# Fitting a minibinder to a YdhG-like protein

This site asks a binder to cover aromatic and methionine side chains while also accommodating the arginines, lysines and polar groups around them. Covering a greasy surface releases water, but burying a polar group without a partner costs energy. The target is a bacterial YdhG-like domain-containing protein, and the binder is a helical chain of 70 residues.

Target sequence: MRSEATTVTQYLAELPEDRRRAIEQVRHVVLENLPRGFEEAMNWGMITYQVPLETYPKTYNKQPLMYAALASQKNHMAVYLSGIYSSEKSRKDFEAAYRATGKRFDVGKSCVRFKKVDDLPLELIGKTIASMEVEDLIAVTEKARSRRKS

Starting binder: SNETAYQRFMRYVEELLDQGIDFEDALKQALERAEAEGVDRDDLFLFAILAYQLYGGPEMKEKILKYFNQ

In silico complex, binder last:
Amino acid sequence: MRSEATTVTQYLAELPEDRRRAIEQVRHVVLENLPRGFEEAMNWGMITYQVPLETYPKTYNKQPLMYAALASQKNHMAVYLSGIYSSEKSRKDFEAAYRATGKRFDVGKSCVRFKKVDDLPLELIGKTIASMEVEDLIAVTEKARSRRKS
Amino acid sequence: SNETAYQRFMRYVEELLDQGIDFEDALKQALERAEAEGVDRDDLFLFAILAYQLYGGPEMKEKILKYFNQ
Repeated sequence: MRSEATTVTQYLAELPEDRRRAIEQVRHVVLENLPRGFEEAMNWGMITYQVPLETYPKTYNKQPLMYAALASQKNHMAVYLSGIYSSEKSRKDFEAAYRATGKRFDVGKSCVRFKKVDDLPLELIGKTIASMEVEDLIAVTEKARSRRKS
Repeated sequence: SNETAYQRFMRYVEELLDQGIDFEDALKQALERAEAEGVDRDDLFLFAILAYQLYGGPEMKEKILKYFNQ
């Protein structure tokens, strides 16, 4: 069952100690690398990094545009890096860089799952978070929506 | 095909929308197809959120949460 926590502090307090410590370590990496203009909030039962509606109110669903998320799931933890699949170049670059780390990654997966922080390429996660500005995410989202105009 | 599971999922959603199927039904059919193809529930959840960001009205958030909150 997904968390009903409304603050990140409340969410972290709900987690078992080992899960909380792991999520806090990844959260630190995300926050250190998050470009200006993204906000951290609870959304979807996850720690979510998103574009505030004040900044980009023209979302189709009237929700903040999600950039990344971090969650403790039943059997694993996950980092969701939605921006890497916004273009073929971003996806290929991420997959090649991930492979170069020697860490296990399932090609074609939309999220990076882990049971221990040591299983994650944290430097690559941080660089990936830093690689897309708010304006870039908005632009690729608008381009994706326009693909159906034909 | 060298499509990823996400690319297949989104292409199918878009095909159904182009046929005039509403978003809720298109999303449900696409999730069922991806699940039958072996996509696990965590990836299905992200797929649903991403499709929702592109094509879903505000009412769909609660429906997606209920679908995955079981």

Every structure and outcome here reflects how a prediction model sees the interface, and none comes from an experiment. Each round makes substitutions in the current lead, the best binder so far, beginning with the starting sequence.

## Helix 3 and the loop after it

Problem 1. Binder G56, in the loop after helix 3, only grazes target Y60 and N61. What does G56L do?

Solution. It is predicted to be harmful and is dropped. Leucine makes no firmer contact with either residue. Glycine allows backbone angles that other residues resist, so the turn may depend on that freedom.

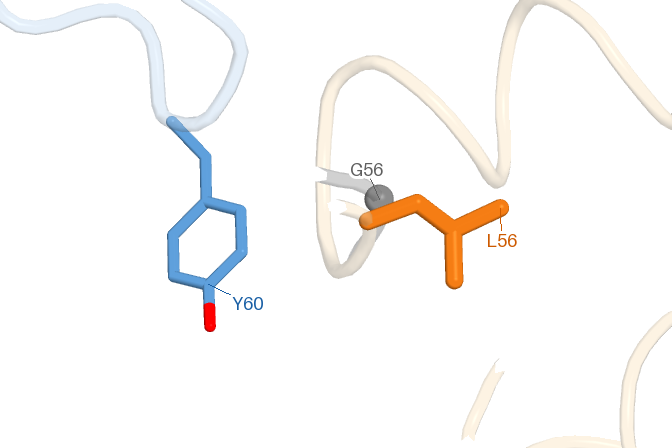
G56L beside target Y60, with the old side chain in gray, the new one in orange and target residues in blue. In every panel, a dashed line is a polar contact in that particular model; the discussion ignores those that don't recur across predictions.

Problem 2. Binder L46 rests on target Y80 and S110, and binder L65 on target W44. Binder L54 lies against target A144 and R145, hydrogen-bonding to the latter through its backbone. How does L46P+L54T+L65A fare?

Solution. The modelled interface deteriorates, so the lead stays. P46 and T54 keep their neighbours, but the R145 hydrogen bond disappears and A65 hardly reaches target W44. Proline may strain helix 3 and the smaller side chains may cover less surface, though these effects cannot be separated.

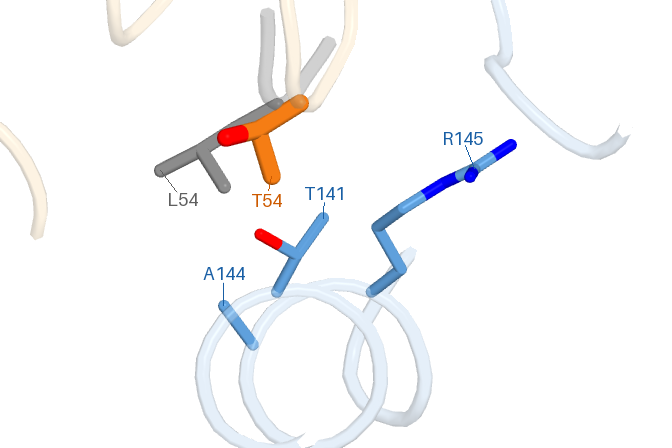
L54T with target T141, A144 and R145.

Problem 3. What if binder L46, against target Y80 and S110, undergoes L46M alone?

Solution. This is predicted to be harmless, but brings no gain and is not kept. Methionine retains both contacts and also reaches target M66. The position seems to accept either helix-friendly hydrophobic side chain.

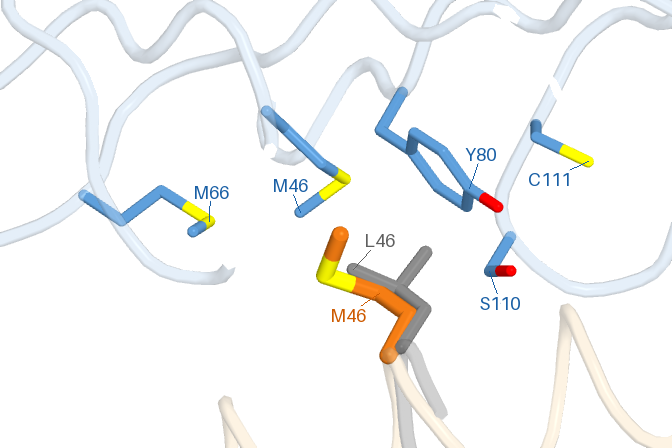
L46M among target M46, M66, Y80, S110 and C111.

Problem 4. Binder L50, in helix 3, touches target S82. Does L50I matter?

Solution. The modelled interface is about as good as before, and leucine stays. Isoleucine leans on target Y85 instead, apparently trading one modest contact for another.

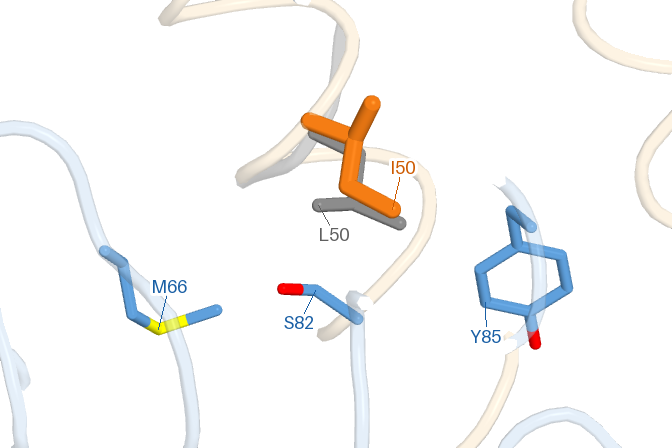
L50I near target M66, S82 and Y85.

## The polar rim

Problem 5. Binder D18, in helix 1, forms a salt bridge with target R148. In helix 3, D42 hydrogen-bonds to target H76 and L54 meets target A144 and R145. What follows from D18E+D42I+L54V?

Solution. The variant is less likely to bind, by the model, and is discarded. E18 finds no stable partner, I42 touches target H76 and Y80 without hydrogen bonding, and V54 loses the backbone bond to target R145. Binder E14 and L17 also leave target R148. The combined loss of polar contacts is a plausible cause.

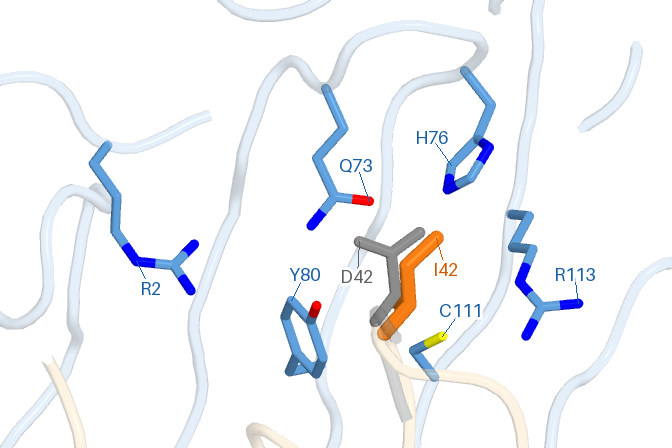
D42I with target R2, Q73, H76, Y80, C111 and R113.

Problem 6. Binder D40, in the loop before helix 3, forms salt bridges with target K109 and R113. What is the effect of D40A?

Solution. It is predicted to be harmless, and the lead is unchanged. Alanine only brushes target R113, while binder A5 and D43 pick up contacts with target K109. Salt bridges at an interface edge compete with water and may be worth little.

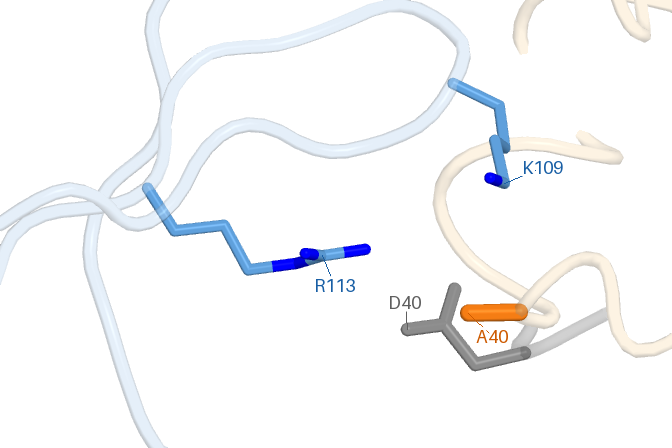
D40A beside target K109 and R113.

Problem 7. Binder Y55, at the end of helix 3, lies against target R148. How does Y55E compare?

Solution. The modelled interface deteriorates, and tyrosine is retained. Glutamate keeps the contact and even adds a salt bridge to that arginine. The broad ring probably offers packing that a charge pair cannot replace.

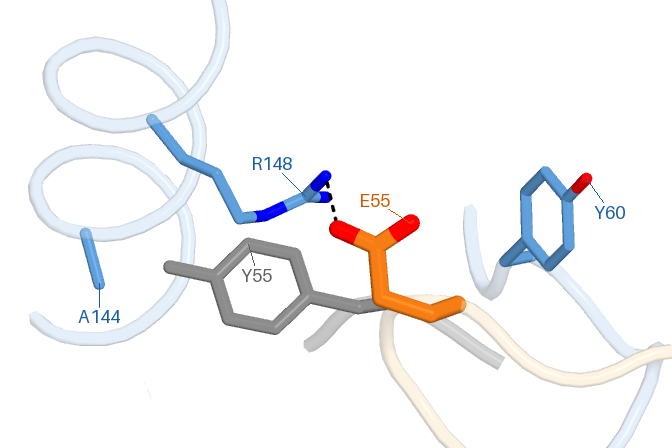
Y55E with target Y60, A144 and R148.

## The loops and the start of helix 4

Problem 8. Binder G56 skims target Y60 and N61, and P58 touches target N61 and K62. Binder K61 hydrogen-bonds to target N43 and Q63 and lies on target W44. What happens with G56I+P58Q+K61F?

Solution. The variant is far less likely to bind, by the model, and is rejected. No reliable placement emerges, so new contacts cannot be read. Reshaping the turn while removing lysine's hydrogen-bonding group may be too disruptive.

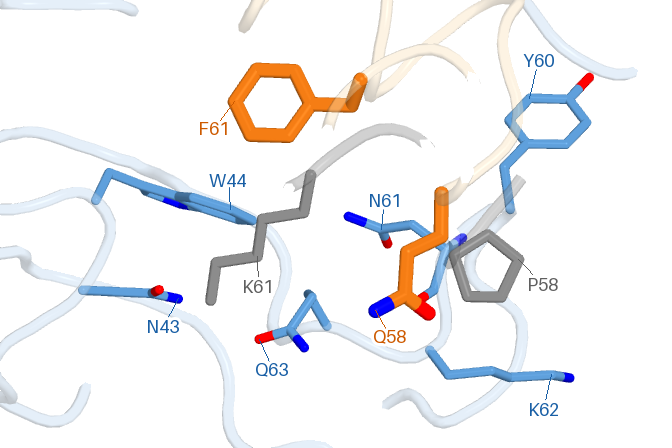
P58Q and K61F with target N43, W44, Y60, N61, K62 and Q63.

Problem 9. Binder G57, in the same turn, has only glancing contact with target Y60 and N61. What does G57P do?

Solution. It is predicted to be helpful and joins the current lead. Proline itself touches little, but the backbones of binder Y52 and G56 now hydrogen-bond to target N61. Its rigid ring probably holds the turn in a shape that presents those groups. Several other contacts also shift, and these become the new baseline.

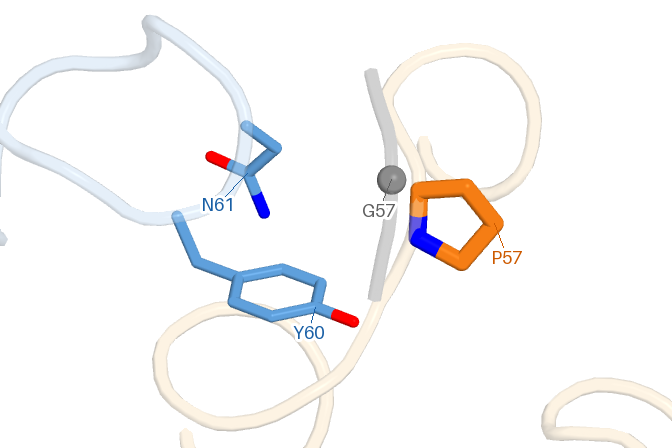
G57P near target Y60 and N61.

Problem 10. Binder loop residues I21, D22 and V39 have no lasting contact with the target. Does I21V+D22S+V39A change anything?

Solution. The modelled interface holds level, and the set is not adopted. The smaller replacements also stay clear of the target, which fits the neutral result.

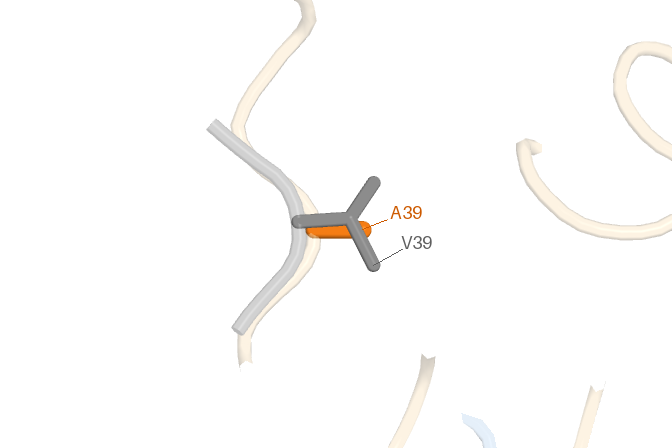
V39A, with no target residue close enough to be drawn.

## The binding face of helix 3 and its neighbours

Problem 11. Binder D42 now hydrogen-bonds to target H76 and Y80. Binder F45 contacts target M1, W44 and M46, while binder L46 rests on target Y80 and S110. How does D42E+F45L+L46E fare?

Solution. The combination is predicted to be harmful and is set aside. E42 gives up its hydrogen bonds and touches target Q73, and L45 loses steady contact. E46 gains hydrogen bonds to target S82 and S110, but these may not repay the lost aromatic packing or the cost of partly burying a charge.

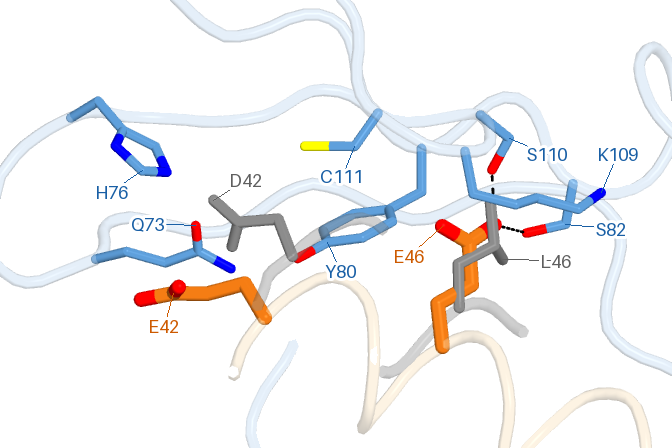
D42E and L46E with target Q73, H76, Y80, S82, K109, S110 and C111.

Problem 12. Binder D18 pairs with target R148, Y52 lies against target W44, N61 and Q63, and L54 meets target A144 and R145. What comes of D18E+Y52E+L54P?

Solution. The modelled interface deteriorates sharply, and the lead stands. E18 loses the salt bridge, E52 keeps only target N61, and P54 leaves its partners to graze target Y60. Losing a ring from W44 and putting proline into a helix are both plausible causes.

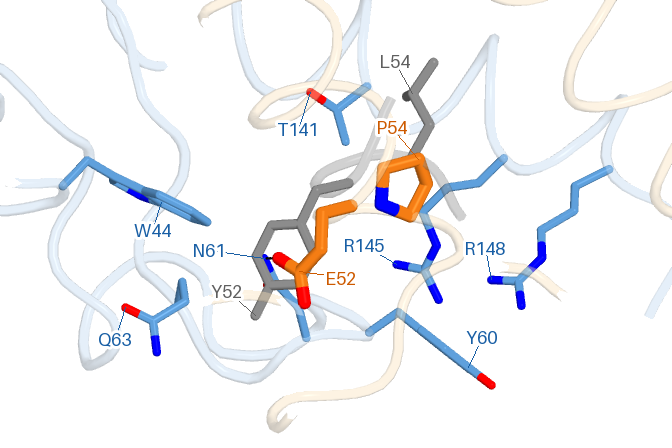
Y52E and L54P with target W44, Y60, N61, Q63, T141, R145 and R148.

Problem 13. Binder S1 has no steady partner, F47 just reaches target S110, and K61 hydrogen-bonds to target N43 and Q63 beside W44. What about S1D+F47M+K61M?

Solution. This design is less likely to bind, by the model, and is not kept. D1 touches target K92 and M47 touches target K109. M61 still lies on target W44 and Q63 but makes neither hydrogen bond. That makes the missing amine a suspect, although it is not tested alone.

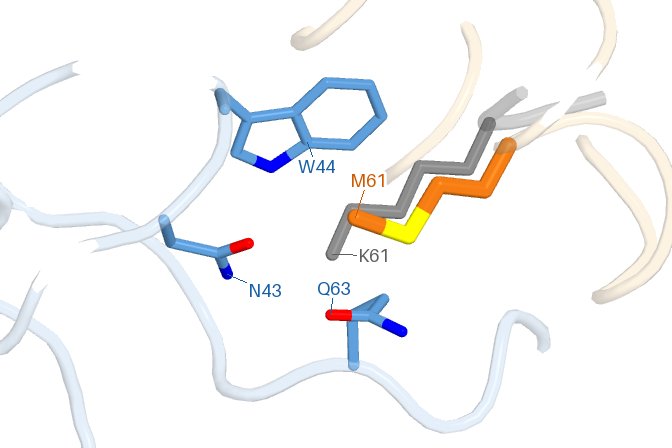
K61M with target N43, W44 and Q63.

Problem 14. Binder I49 sits on target W44 and M66, L54 on target A144 and R145, and binder L65 on target W44. What is the result of I49L+L54F+L65M?

Solution. It is predicted to be harmful, so the lead is unchanged. L49 and M65 keep their partners, whereas F54 shifts to target T141 and A144 and loses R145. The ring may fit poorly there, but the other substitutions could contribute.

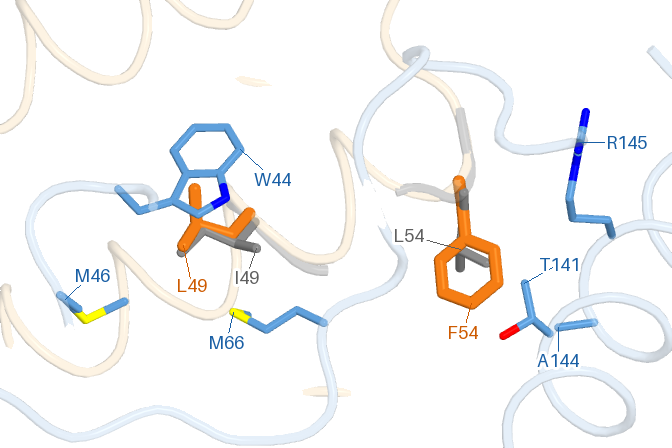
L54F and I49L with target W44, M46, M66, T141, A144 and R145.

## The flanks of the interface

Problem 15. Binder E14 forms a salt bridge with target R147 and touches R148. In helix 4, P58 contacts target N61 and L65 contacts target W44. How does E14D+P58L+L65F compare?

Solution. The variant is about as likely to bind, by the model, and is not adopted. D14 keeps both contacts, L58 moves to target Q63, and F65 covers target W44 while reaching R2. Preserving the charge and the hydrophobic cover probably explains the tolerance.

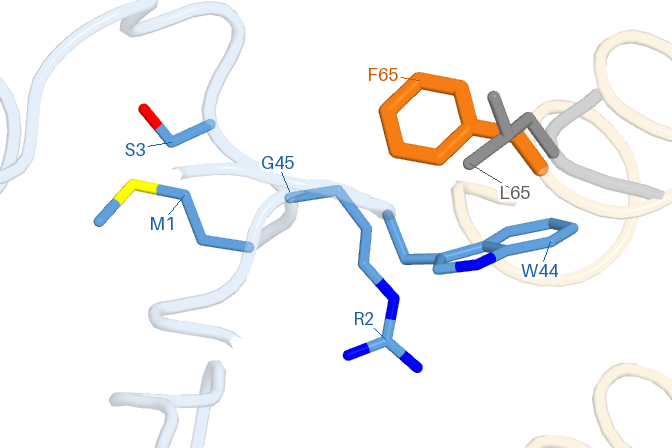
L65F with target M1, R2, S3, W44 and G45.

Problem 16. Binder D43, early in helix 3, touches target K109 and S110 and hydrogen-bonds to the backbone of S110 and C111. What does D43N do?

Solution. It is predicted to be harmless, with no gain, so aspartate stays. Asparagine bonds to the backbone of target G108 and C111. Hydrogen bonding seems to matter more here than charge.

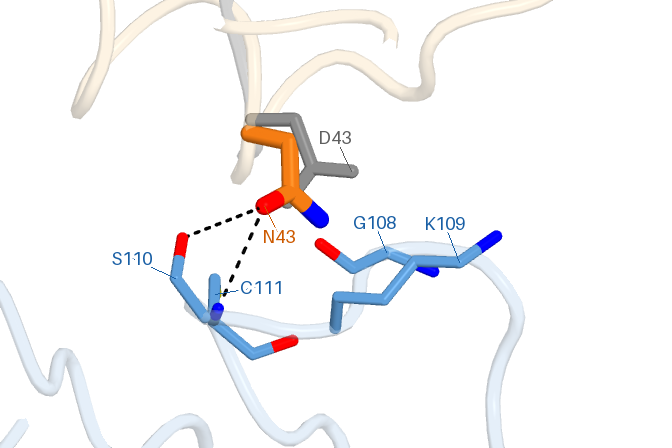
D43N beside target G108, K109, S110 and C111.

Problem 17. Binder L17, in helix 1, lies against target R148 and hydrogen-bonds to it through its backbone. What is the effect of L17A?

Solution. The modelled interface is essentially unaffected in quality, and the lead keeps leucine. Alanine scarcely reaches the arginine, but binder E14, D18 and Y55 still attend it and may make this contact redundant.

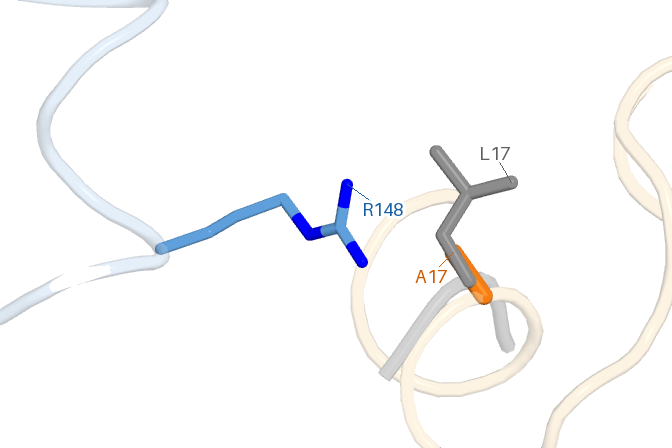
L17A beside target R148.

Problem 18. Binder L50 now only brushes target S82. Binder Q53 contacts target L65 and M66, bonding to the M66 backbone, and Y55 touches target R148 and bonds to the backbone of A144. What happens with L50W+Q53K+Y55F?

Solution. The modelled interface deteriorates, and the set is dropped. W50 gains packing on target M66 and S82, while K53 keeps the backbone bond but no longer packs on M66. F55 retains target R148 but lacks the hydroxyl to bond to A144. Crowding, the added charge or the lost bond could each be responsible.

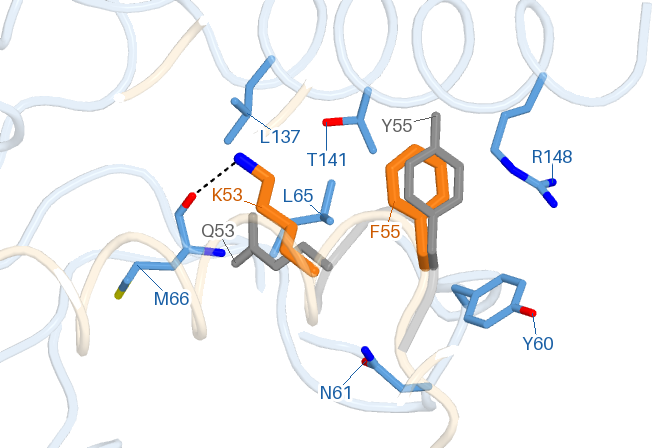
Q53K and Y55F with target Y60, N61, L65, M66, L137, T141 and R148.

Problem 19. Binder I21 and V39 have no steady target partners, while D40 forms salt bridges with target K109 and R113. How does I21V+V39A+D40S fare?

Solution. The design is more likely to bind, by the model, and becomes the current lead. S40 hydrogen-bonds to target R113, A39 grazes target K109, and V21 stays out of contact. Binder T4 also gains contacts with target Y85 and S87. Since I21V and V39A belong to a neutral set in round 10, serine may be the useful change, but no round isolates it.

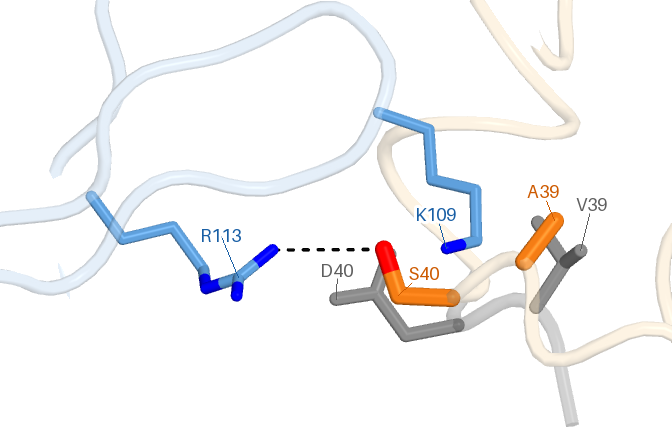
D40S and V39A with target K109 and R113.

## The whole interface

The best design carries I21V+V39A+D40S+G57P. It is more likely to bind than the starting sequence, by the model, and its interface is predicted with confidence.

Final binder: SNETAYQRFMRYVEELLDQGVDFEDALKQALERAEAEGASRDDLFLFAILAYQLYGPPEMKEKILKYFNQ

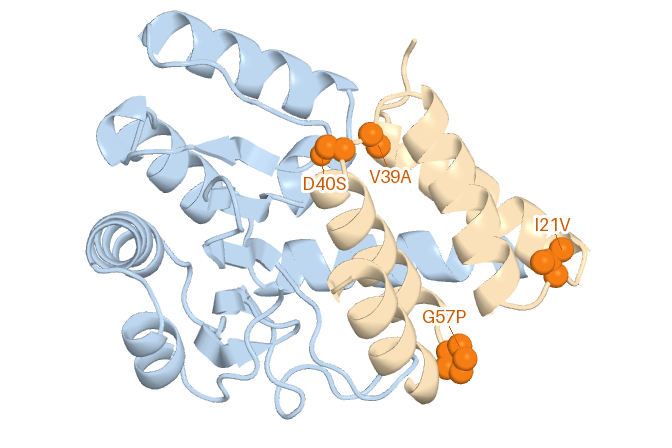
The final complex, with the target in pale blue, the binder in pale orange and side chains that differ from the start as orange spheres.

The predictions favor hydrophobic cover around target W44 and M66, supplied by binder F45, I49, Y52, I64 and L65. Binder position 46 takes leucine or methionine against target Y80, and position 50 takes leucine or isoleucine. Binder L54 and Y55 suit target A144, R145 and R148. Every variant replacing either fares worse, though only Y55E is tested alone.

Around this core, the predictions favor well-placed hydrogen bonds: binder D42 to target H76 and Y80, Q53 to the target M66 backbone, and K61 to target N43 and Q63. That evidence comes from combined substitutions. Binder position 43 accepts aspartate or asparagine, position 40 needs no charge and holds serine in the best design, and position 17 tolerates alanine. The turn beside target N61 does best with glycine at binder position 56 and proline at 57.

The predictions argue against bulk at binder position 56, proline within helix 3, and acids in place of that helix's contacting leucines and tyrosines, even when they add a salt bridge or hydrogen bond.